Interviewer: A lone tryptophan stands out among the helices of this site on CicA, a protein from an unclassified Prevotella. We start from a 75-residue minibinder.

Target: MRENLVVFDFDGTLTTSDSFVRFALRSVGKSRFAGAVFRCAPYLAAWKCRLISGGRAKERLFAALYAGHSREWLLENGRDFARDIARLERPETVKALERHIADGDNVYIVSASLSEWIVPWANTRSVPADHVIATICEINGRGILTGRFASKNCYGAEKVRRLRQVTGDLSKYHITVYGDSKGDRELFAIAQNAIQIKS

Starting binder: GFSDFFDKNFSPEEVRRMARAKFDELRRNNPEFRRRFPNDGEDEIEALFRYNGLEEMLDFPPLVILLIAAFLAFL

Computed backbone of the complex, before any changes:
């Protein structure tokens, strides 16, 4: 008998908008956010010119916002942000997540965003931290964010690779995927039931 | 120089094109966005700002607005 594995993308699937921007605005404020975006203009241009990947451009923006802050500071802001996520929830998808948990399904959240703000929200919905698969940031020996990612951006094919790494042999599961973007194509391709969030 | 490179990649016209593409993508793929911004004639930059909670930044200098809009289209 195959166990049910249920995978949710976060941004645009469980939420109605991108959580990174909302979190940045809350954690550092609009002036510092604007300044970080301004400092990252060369990297965004490089991405547009196909000189660097989207993951690299995102990493540079993350560095401009958060390098030098402690991971604990980021986690504290993530816990505070969990209430803001409640206002960003997509109700039908969150209800689906709750139903799968009540049914005893094996539920994961797989996202290009960071655990530090997804996990506090996920815990309020009975999804434990080790069931949140997200982009991992680099931390030095003093617990300080270096501004680099310690993983690839958890996007596209990387979502499948990370899921397999955590859950093992995917063929033993009946897989349902809830997603809404280009970043979920590879997850959709492995699913027996692919649920794309549309109108 | 950098100024020329910047203007080529982030001219108002180019940023509007990027923002319109993202606006259209969101309207196709995001029911909440479509409900909130049902009119195809919406200003695409303003819509992206409002949707992401950045409406108070719409009175920032034009260069800053263009860069944020380009970033929102990137996401």
């Amino acid at each position: 008998m195959r166990e049910n594995l249920v995978v949710f993308d976060f941004d645009g699937t469980l939420t109605t908008s991108d959580s990174f921007v909302r979190f940045a605005l809350r954690s550092v404020g609009k002036s510092r956010f604007a300044g970080a975006v301004f400092r990252c203009a060369p990297y965004l241009a490089a991405w547009k010119c196909r000189l660097i990947s989207g993951g690299r451009a995102k990493e540079r923006l993350f560095a401009a916002l958060y390098a030098g802050h402690s991971r604990e500071w980021l986690l504290e802001n993530g816990r505070d942000f969990a209430r803001d996520i409640a206002r960003l929830e997509r109700p039908e998808t969150v209800k689906a997540l709750e139903r799968h948990i009540a049914d005893g399904d094996n539920v994961y959240i797989v996202s290009a965003s960071l655990s530090e703000w997804i996990v506090p929200w996920a815990n309020t919905r009975s999804v434990p931290a080790d069931h949140v698969i997200a982009t991992i940031c680099e931390i030095n020996g003093r617990g300080i964010l270096t501004g680099r990612f310690a993983s690839k951006n958890c996007y596209g094919a990387e979502k499948v690779r990370r899921l397999r790494q955590v859950t093992g042999d995917l063929s033993k599961y009946h897989i349902t995927v809830y997603g809404d973007s280009k970043g979920d194509r590879e997850l959709f391709a492995i699913a027996q039931n692919a649920i794309q969030i549309k109108s | 120089g950098f100024s020329d490179f910047f203007d080529k990649n982030f001219s108002p016209e180019e940023v509007r094109r990027m923002a319109r593409a993202k606006f259209d993508e969101l309207r196709r793929n995001n029911p909440e966005f479509r409900r909130r911004f049902p009119n195809d004639g919406e200003d695409e930059i303003e819509a992206l700002f409002r949707y992401n909670g950045l409406e108070e930044m719409l009175d920032f200098p034009p260069l800053v607005i263009l860069l944020i809009a380009a970033f929102l289209a990137f996401l």

Designer: That is the target's Trp47. All structures and binding outcomes here are computed, not measured.

Interviewer: Does the binder mutant with tryptophan in place of Phe5 and lysine in place of Gly53 disrupt association?

Designer: Yes, severely, in the prediction. Phe5 rests on the target's Ala45 and Cys49, while Gly53 grazes its Arg22 and Leu25. Tryptophan may be too bulky, or lysine repelled by Arg22, but the mutant has no reliable pose to inspect.

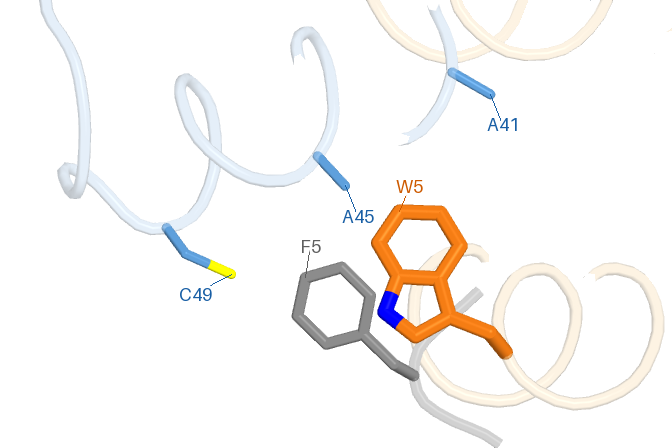
Tryptophan in place of Phe5, overlaid on the earlier pose near Ala45 and Cys49, with the old side chain gray, the new orange and target residues blue. Each close-up shows one of several predicted models, with close polar atoms joined by dashes; the description keeps to bonds found in a majority of the models.

Interviewer: With threonine in place of Ile68 and lysine in place of Phe74, is binding tighter or looser?

Designer: Far looser, as modelled. Ile68 covers the target's Val37, and Phe74 lies against its Leu44, Trp47, Gly54 and Ala57. Both substitutions bring polarity to a greasy surface, which may explain why no convincing pose emerges.

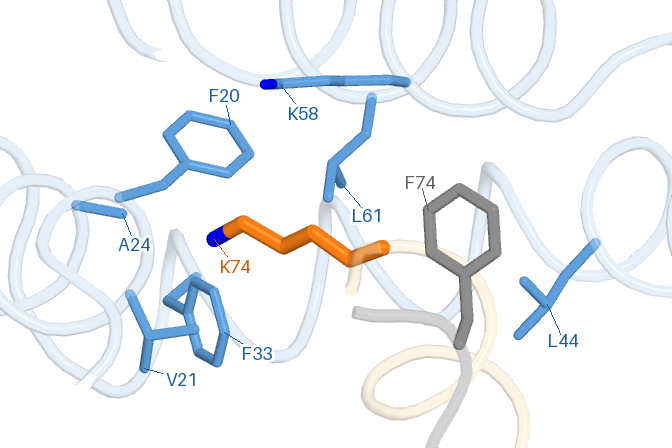
Lysine in place of Phe74, overlaid on the earlier pose, with target Leu44, Lys58 and Leu61.

Interviewer: Is it an upgrade to put aspartate in place of Glu14, threonine in place of Glu32, glutamate in place of Gly53 and tryptophan in place of Phe74?

Designer: No, a large predicted downgrade, with an uncertain pose. Glu14 forms a salt bridge with the target's Lys48, and Glu32 touches its Thr16. Shorter replacements might fall short, or tryptophan might crowd the target's Trp47.

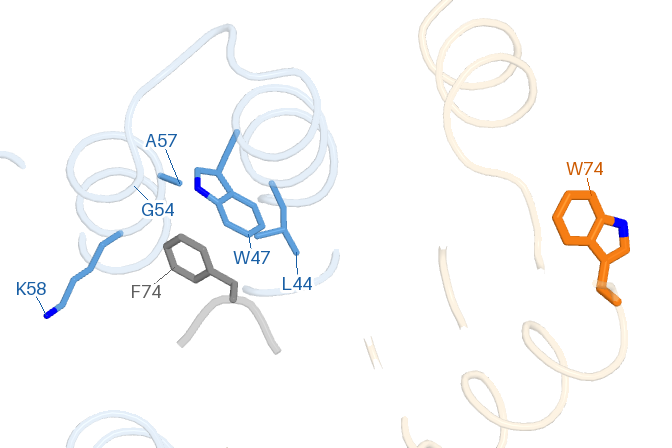
Tryptophan in place of Phe74, overlaid on the earlier pose, with target Leu44 and Trp47.

Interviewer: Do threonine in place of Glu32 and lysine in place of Phe74 make a better or worse binder?

Designer: A much worse one, by prediction, again without a dependable pose. Burying lysine's charge where Phe74 sits is plausibly costly, though neither substitution appears alone.

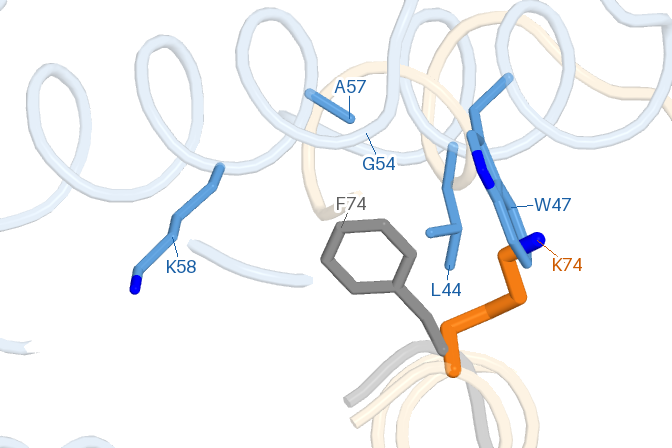
Lysine in place of Phe74, overlaid on the earlier pose, with target Trp47, Ala57 and Lys58.

Interviewer: Do phenylalanine in place of Leu54 and isoleucine in place of Leu75 disrupt association?

Designer: Yes, predicted association weakens. Leu54 nestles among the target's Val21, Leu25 and Phe33, and Leu75 touches its Asp18. Both replacements stay hydrophobic, so shape may matter, but the pose is too uncertain to tell.

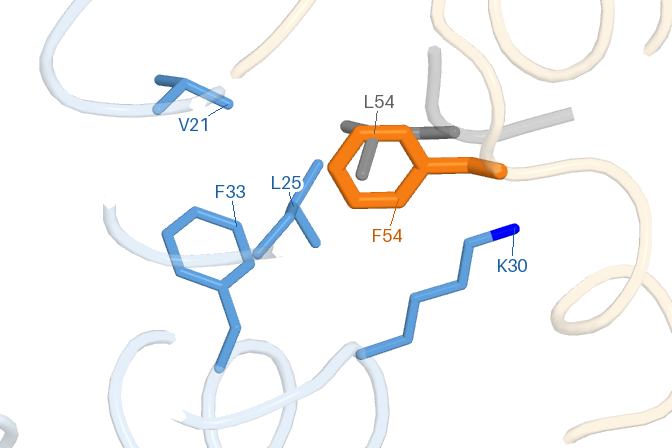
Phenylalanine in place of Leu54, with target Val21, Leu25 and Phe33.

Interviewer: With leucine in place of Glu56, is binding tighter or looser?

Designer: Much looser in the model, with no trustworthy pose. Glu56 pairs with the target's Lys30. Leucine can form neither a salt bridge nor a side-chain hydrogen bond, so I suspect this spot prefers polarity.

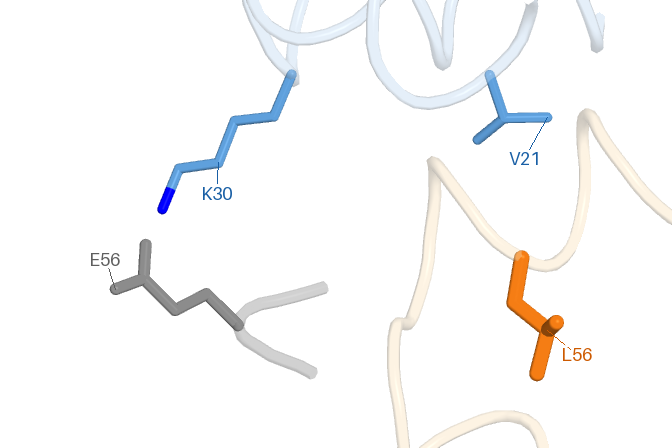
Leucine in place of Glu56, overlaid on the earlier pose, with target Val21 and Lys30.

Interviewer: Are aspartate in place of Glu14, histidine in place of Asn30, glycine in place of Met57 and tyrosine in place of Phe71 an upgrade?

Designer: No, a predicted downgrade, with the pose unresolved. Asn30 hydrogen-bonds to the target's Thr16 backbone, Met57 covers its Lys30, Phe33 and Ala34, and Phe71 meets its Phe20, Phe33 and Leu61. Losing methionine's bulk or burying a hydroxyl could each hurt.

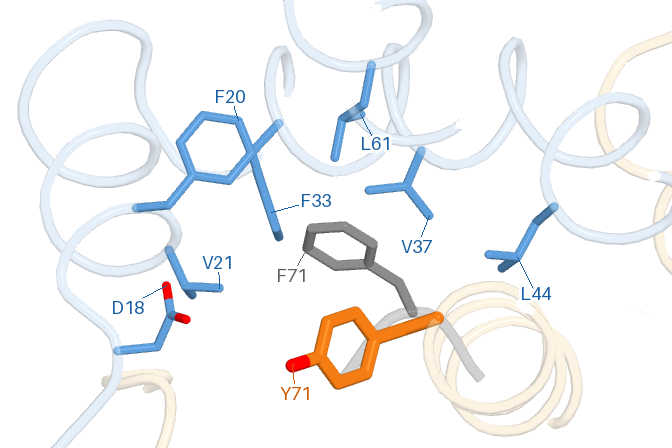
Tyrosine in place of Phe71, overlaid on the earlier pose, with target Phe20, Phe33 and Leu61.

Interviewer: Is the binder better or worse with aspartate in place of Glu14, isoleucine in place of Glu32, valine in place of Phe71 and phenylalanine in place of Leu72?

Designer: Worse, as computed, so the starting sequence remains the best design so far. Valine might leave a gap where Phe71 sits, and phenylalanine might crowd the target's Val21, which Leu72 touches. No firm pose confirms either idea.

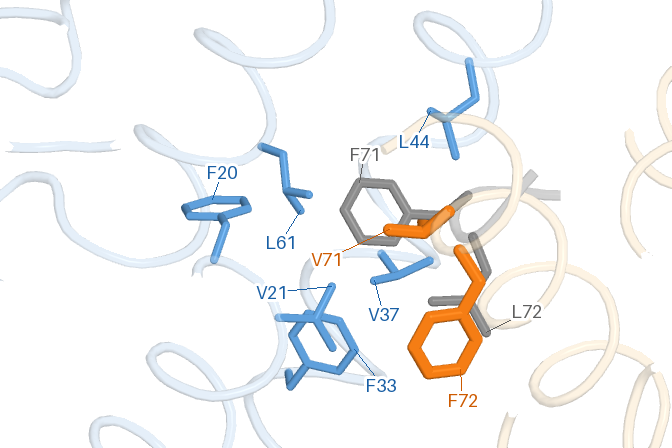
Valine in place of Phe71 and phenylalanine in place of Leu72, with target Val21, Phe33 and Leu61.

Interviewer: Do arginine in place of Phe6, leucine in place of Asn9, serine in place of Pro31 and aspartate in place of Asn39 disrupt association?

Designer: No, predicted association is strongly promoted, and all four carry forward. Leu9 settles onto the target's Ala45 and Cys49, which asparagine only brushes. Pro31 leans on the target's Lys198 and Ser199, whereas Ser31 hydrogen-bonds to its Arg90 and Ser199. Arg6 gives up phenylalanine's contact with the target's Ala41, and position 39 has no steady contact either way. No single substitution can take the credit.

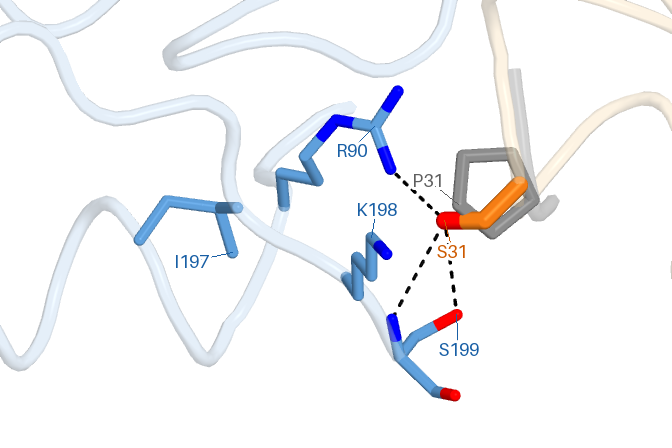
Serine in place of Pro31, with target Arg90, Lys198 and Ser199.

Interviewer: With proline in place of Ser31 and phenylalanine in place of Tyr51, is binding tighter or looser?

Designer: Looser than the best design so far, the prediction says. Proline gives up serine's hydrogen bonds, and the binder's Asn30 loses one to the target's Arg90. Phe51 still touches the target's Ser17 but, lacking a hydroxyl, loses the bond to its Thr16 backbone.

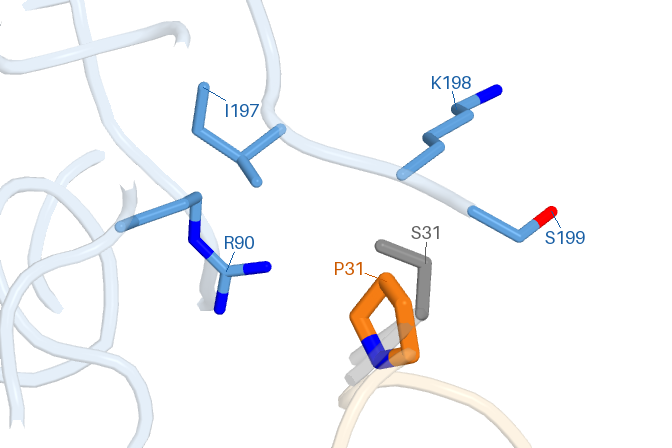
Proline in place of Ser31, with target Arg90, Lys198 and Ser199.

Interviewer: Is methionine in place of Phe74 an upgrade?

Designer: Yes, a large predicted upgrade, and it is kept. Met74 retains the target's Trp47, Gly54 and Ala57 but releases Leu44. The binder's Met18 now reaches Trp47, and its Ile68 reaches the target's Phe33. A flexible hydrophobic chain probably lets the surfaces settle together better than a rigid ring does.

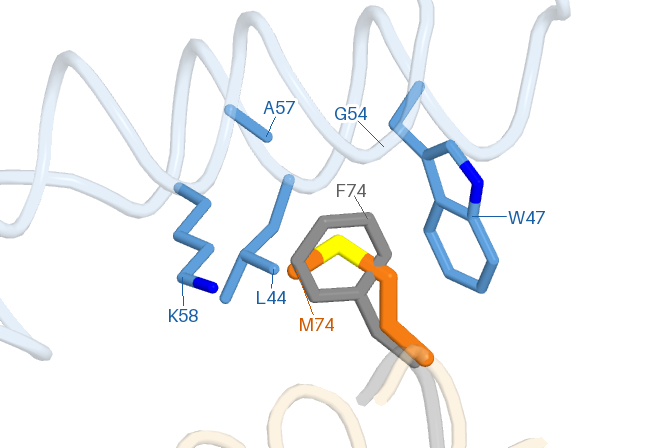
Methionine in place of Phe74, with target Trp47, Gly54 and Ala57.

Interviewer: Do glutamine in place of Phe60 and methionine in place of Ala70 make a better or worse binder?

Designer: A better one, as modelled, and both stay. Ala70 hardly reaches the target's Trp47, while the longer Met70 covers its Leu44, which the binder's Phe10 leaves for Ala41. Gln60 largely withdraws from the target's Lys30 and Ala34, and the hydrogen bonds to its Arg90 disappear. The new packing may outweigh those losses, though the substitutions aren't separated.

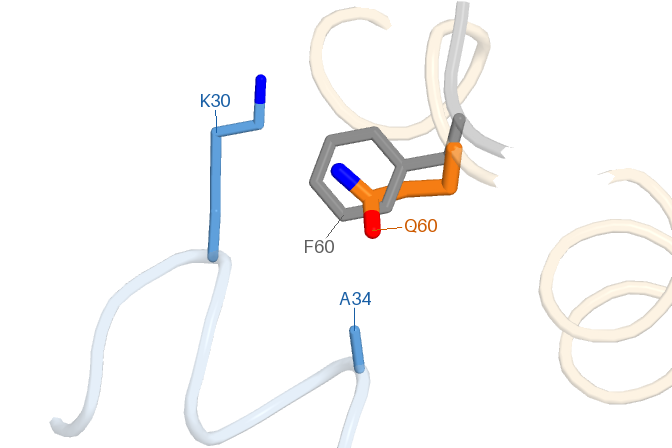
Glutamine in place of Phe60, with target Lys30 and Ala34.

Interviewer: Do tyrosine in place of Phe5, alanine in place of Glu14, leucine in place of Tyr51 and glutamine in place of Leu75 disrupt association?

Designer: Yes, the predicted disruption is large. Tyr5 leaves the target's Cys49, and Ala14 cannot form the salt bridge to its Lys48. Leu51 loses the target's Thr16 and Ser17, and the binder's Asn30 and Glu32 also let go of Thr16. Gln75 gains contact with the target's Asp18, apparently too little to compensate.

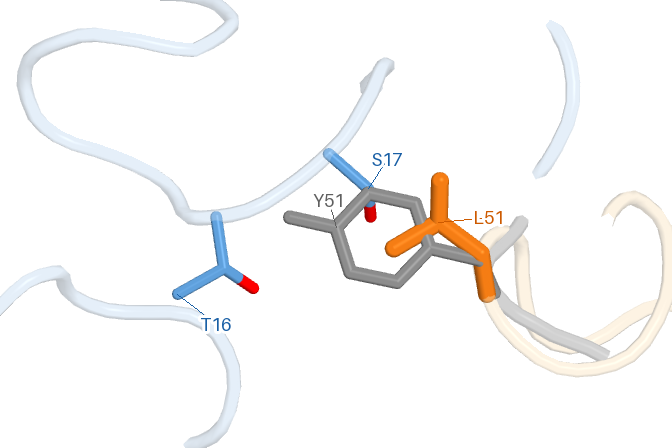
Leucine in place of Tyr51, with target Thr16 and Ser17.

Interviewer: With serine in place of Glu56, is binding tighter or looser?

Designer: Neither; predicted binding is about the same, so glutamate stays. Serine loses contact with the target's Leu25 but keeps the backbone hydrogen bond to its Lys30. In the best design so far, Asp59 supplies the salt bridge to that lysine, so charge at position 56 seems dispensable. Leucine's poor result comes from a different background.

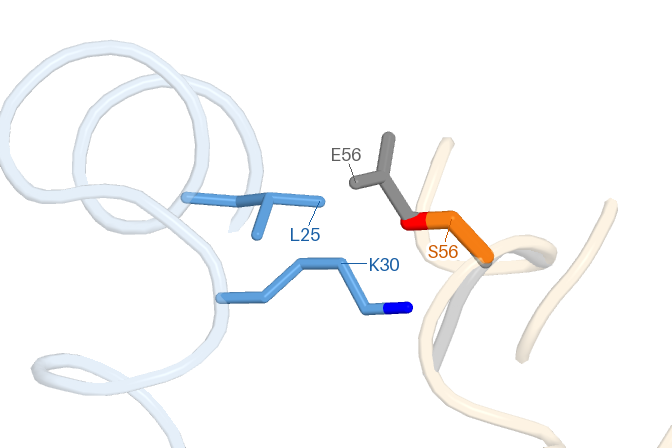
Serine in place of Glu56, with target Leu25 and Lys30.

Interviewer: Are tyrosine in place of Phe5 and proline in place of Ser31 an upgrade?

Designer: No, a predicted sideways move, and neither is kept. Tyr5 loses the target's Cys49, and Pro31 trades a hydrogen bond to its Ser199 for packing against Lys198 and Ser199. That tolerance casts suspicion on the Tyr51 substitutions that accompany each of these in earlier mutants, without isolating them.

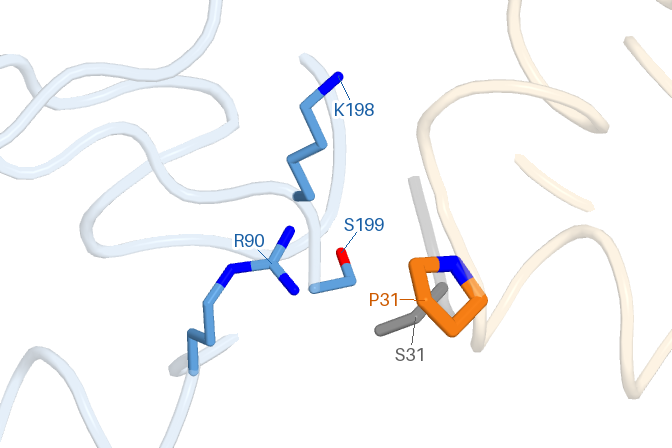
Proline in place of Ser31, with target Lys198 and Ser199.

Interviewer: Which design is best overall?

Designer: The one carrying Arg6, Leu9, Ser31, Asp39, Gln60, Met70 and Met74. It is predicted to bind far better than the start, with a confidently modelled interface.

Final binder: GFSDFRDKLFSPEEVRRMARAKFDELRRNNSEFRRRFPDDGEDEIEALFRYNGLEEMLDQPPLVILLIAMFLAML

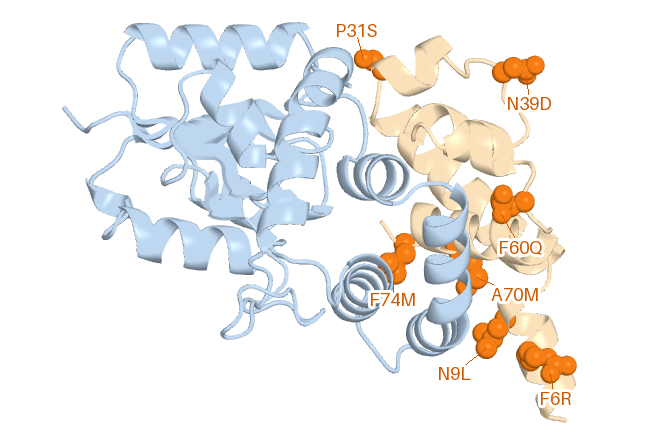
The final complex, with the target pale blue, the binder pale orange and side chains that differ from the start as orange spheres.

Interviewer: What does this target want from a binder?

Designer: The predictions favor broad hydrophobic coverage of its helices. The clearest preference is for flexible methionine at binder position 74, against the target's Trp47. The binder's Leu67, Ile68, Met70 and Phe71 cover the target's surface around Val37 and Leu44. Its Leu9 and Phe10 cover Ala45, and its Leu54 and Met57 cover Leu25 and Phe33.

Around that core, the predictions favor polar partners: binder Tyr51 and Asn30 for the target's Thr16 backbone, and binder Glu14 and Asp59 for the target's Lys48 and Lys30. Binder positions 5 and 31 allow some latitude. Avoid leucine at 56 and, on evidence from combined substitutions, lysine or tryptophan at 74, shortening Glu14, replacing Phe71 or removing Tyr51's hydroxyl.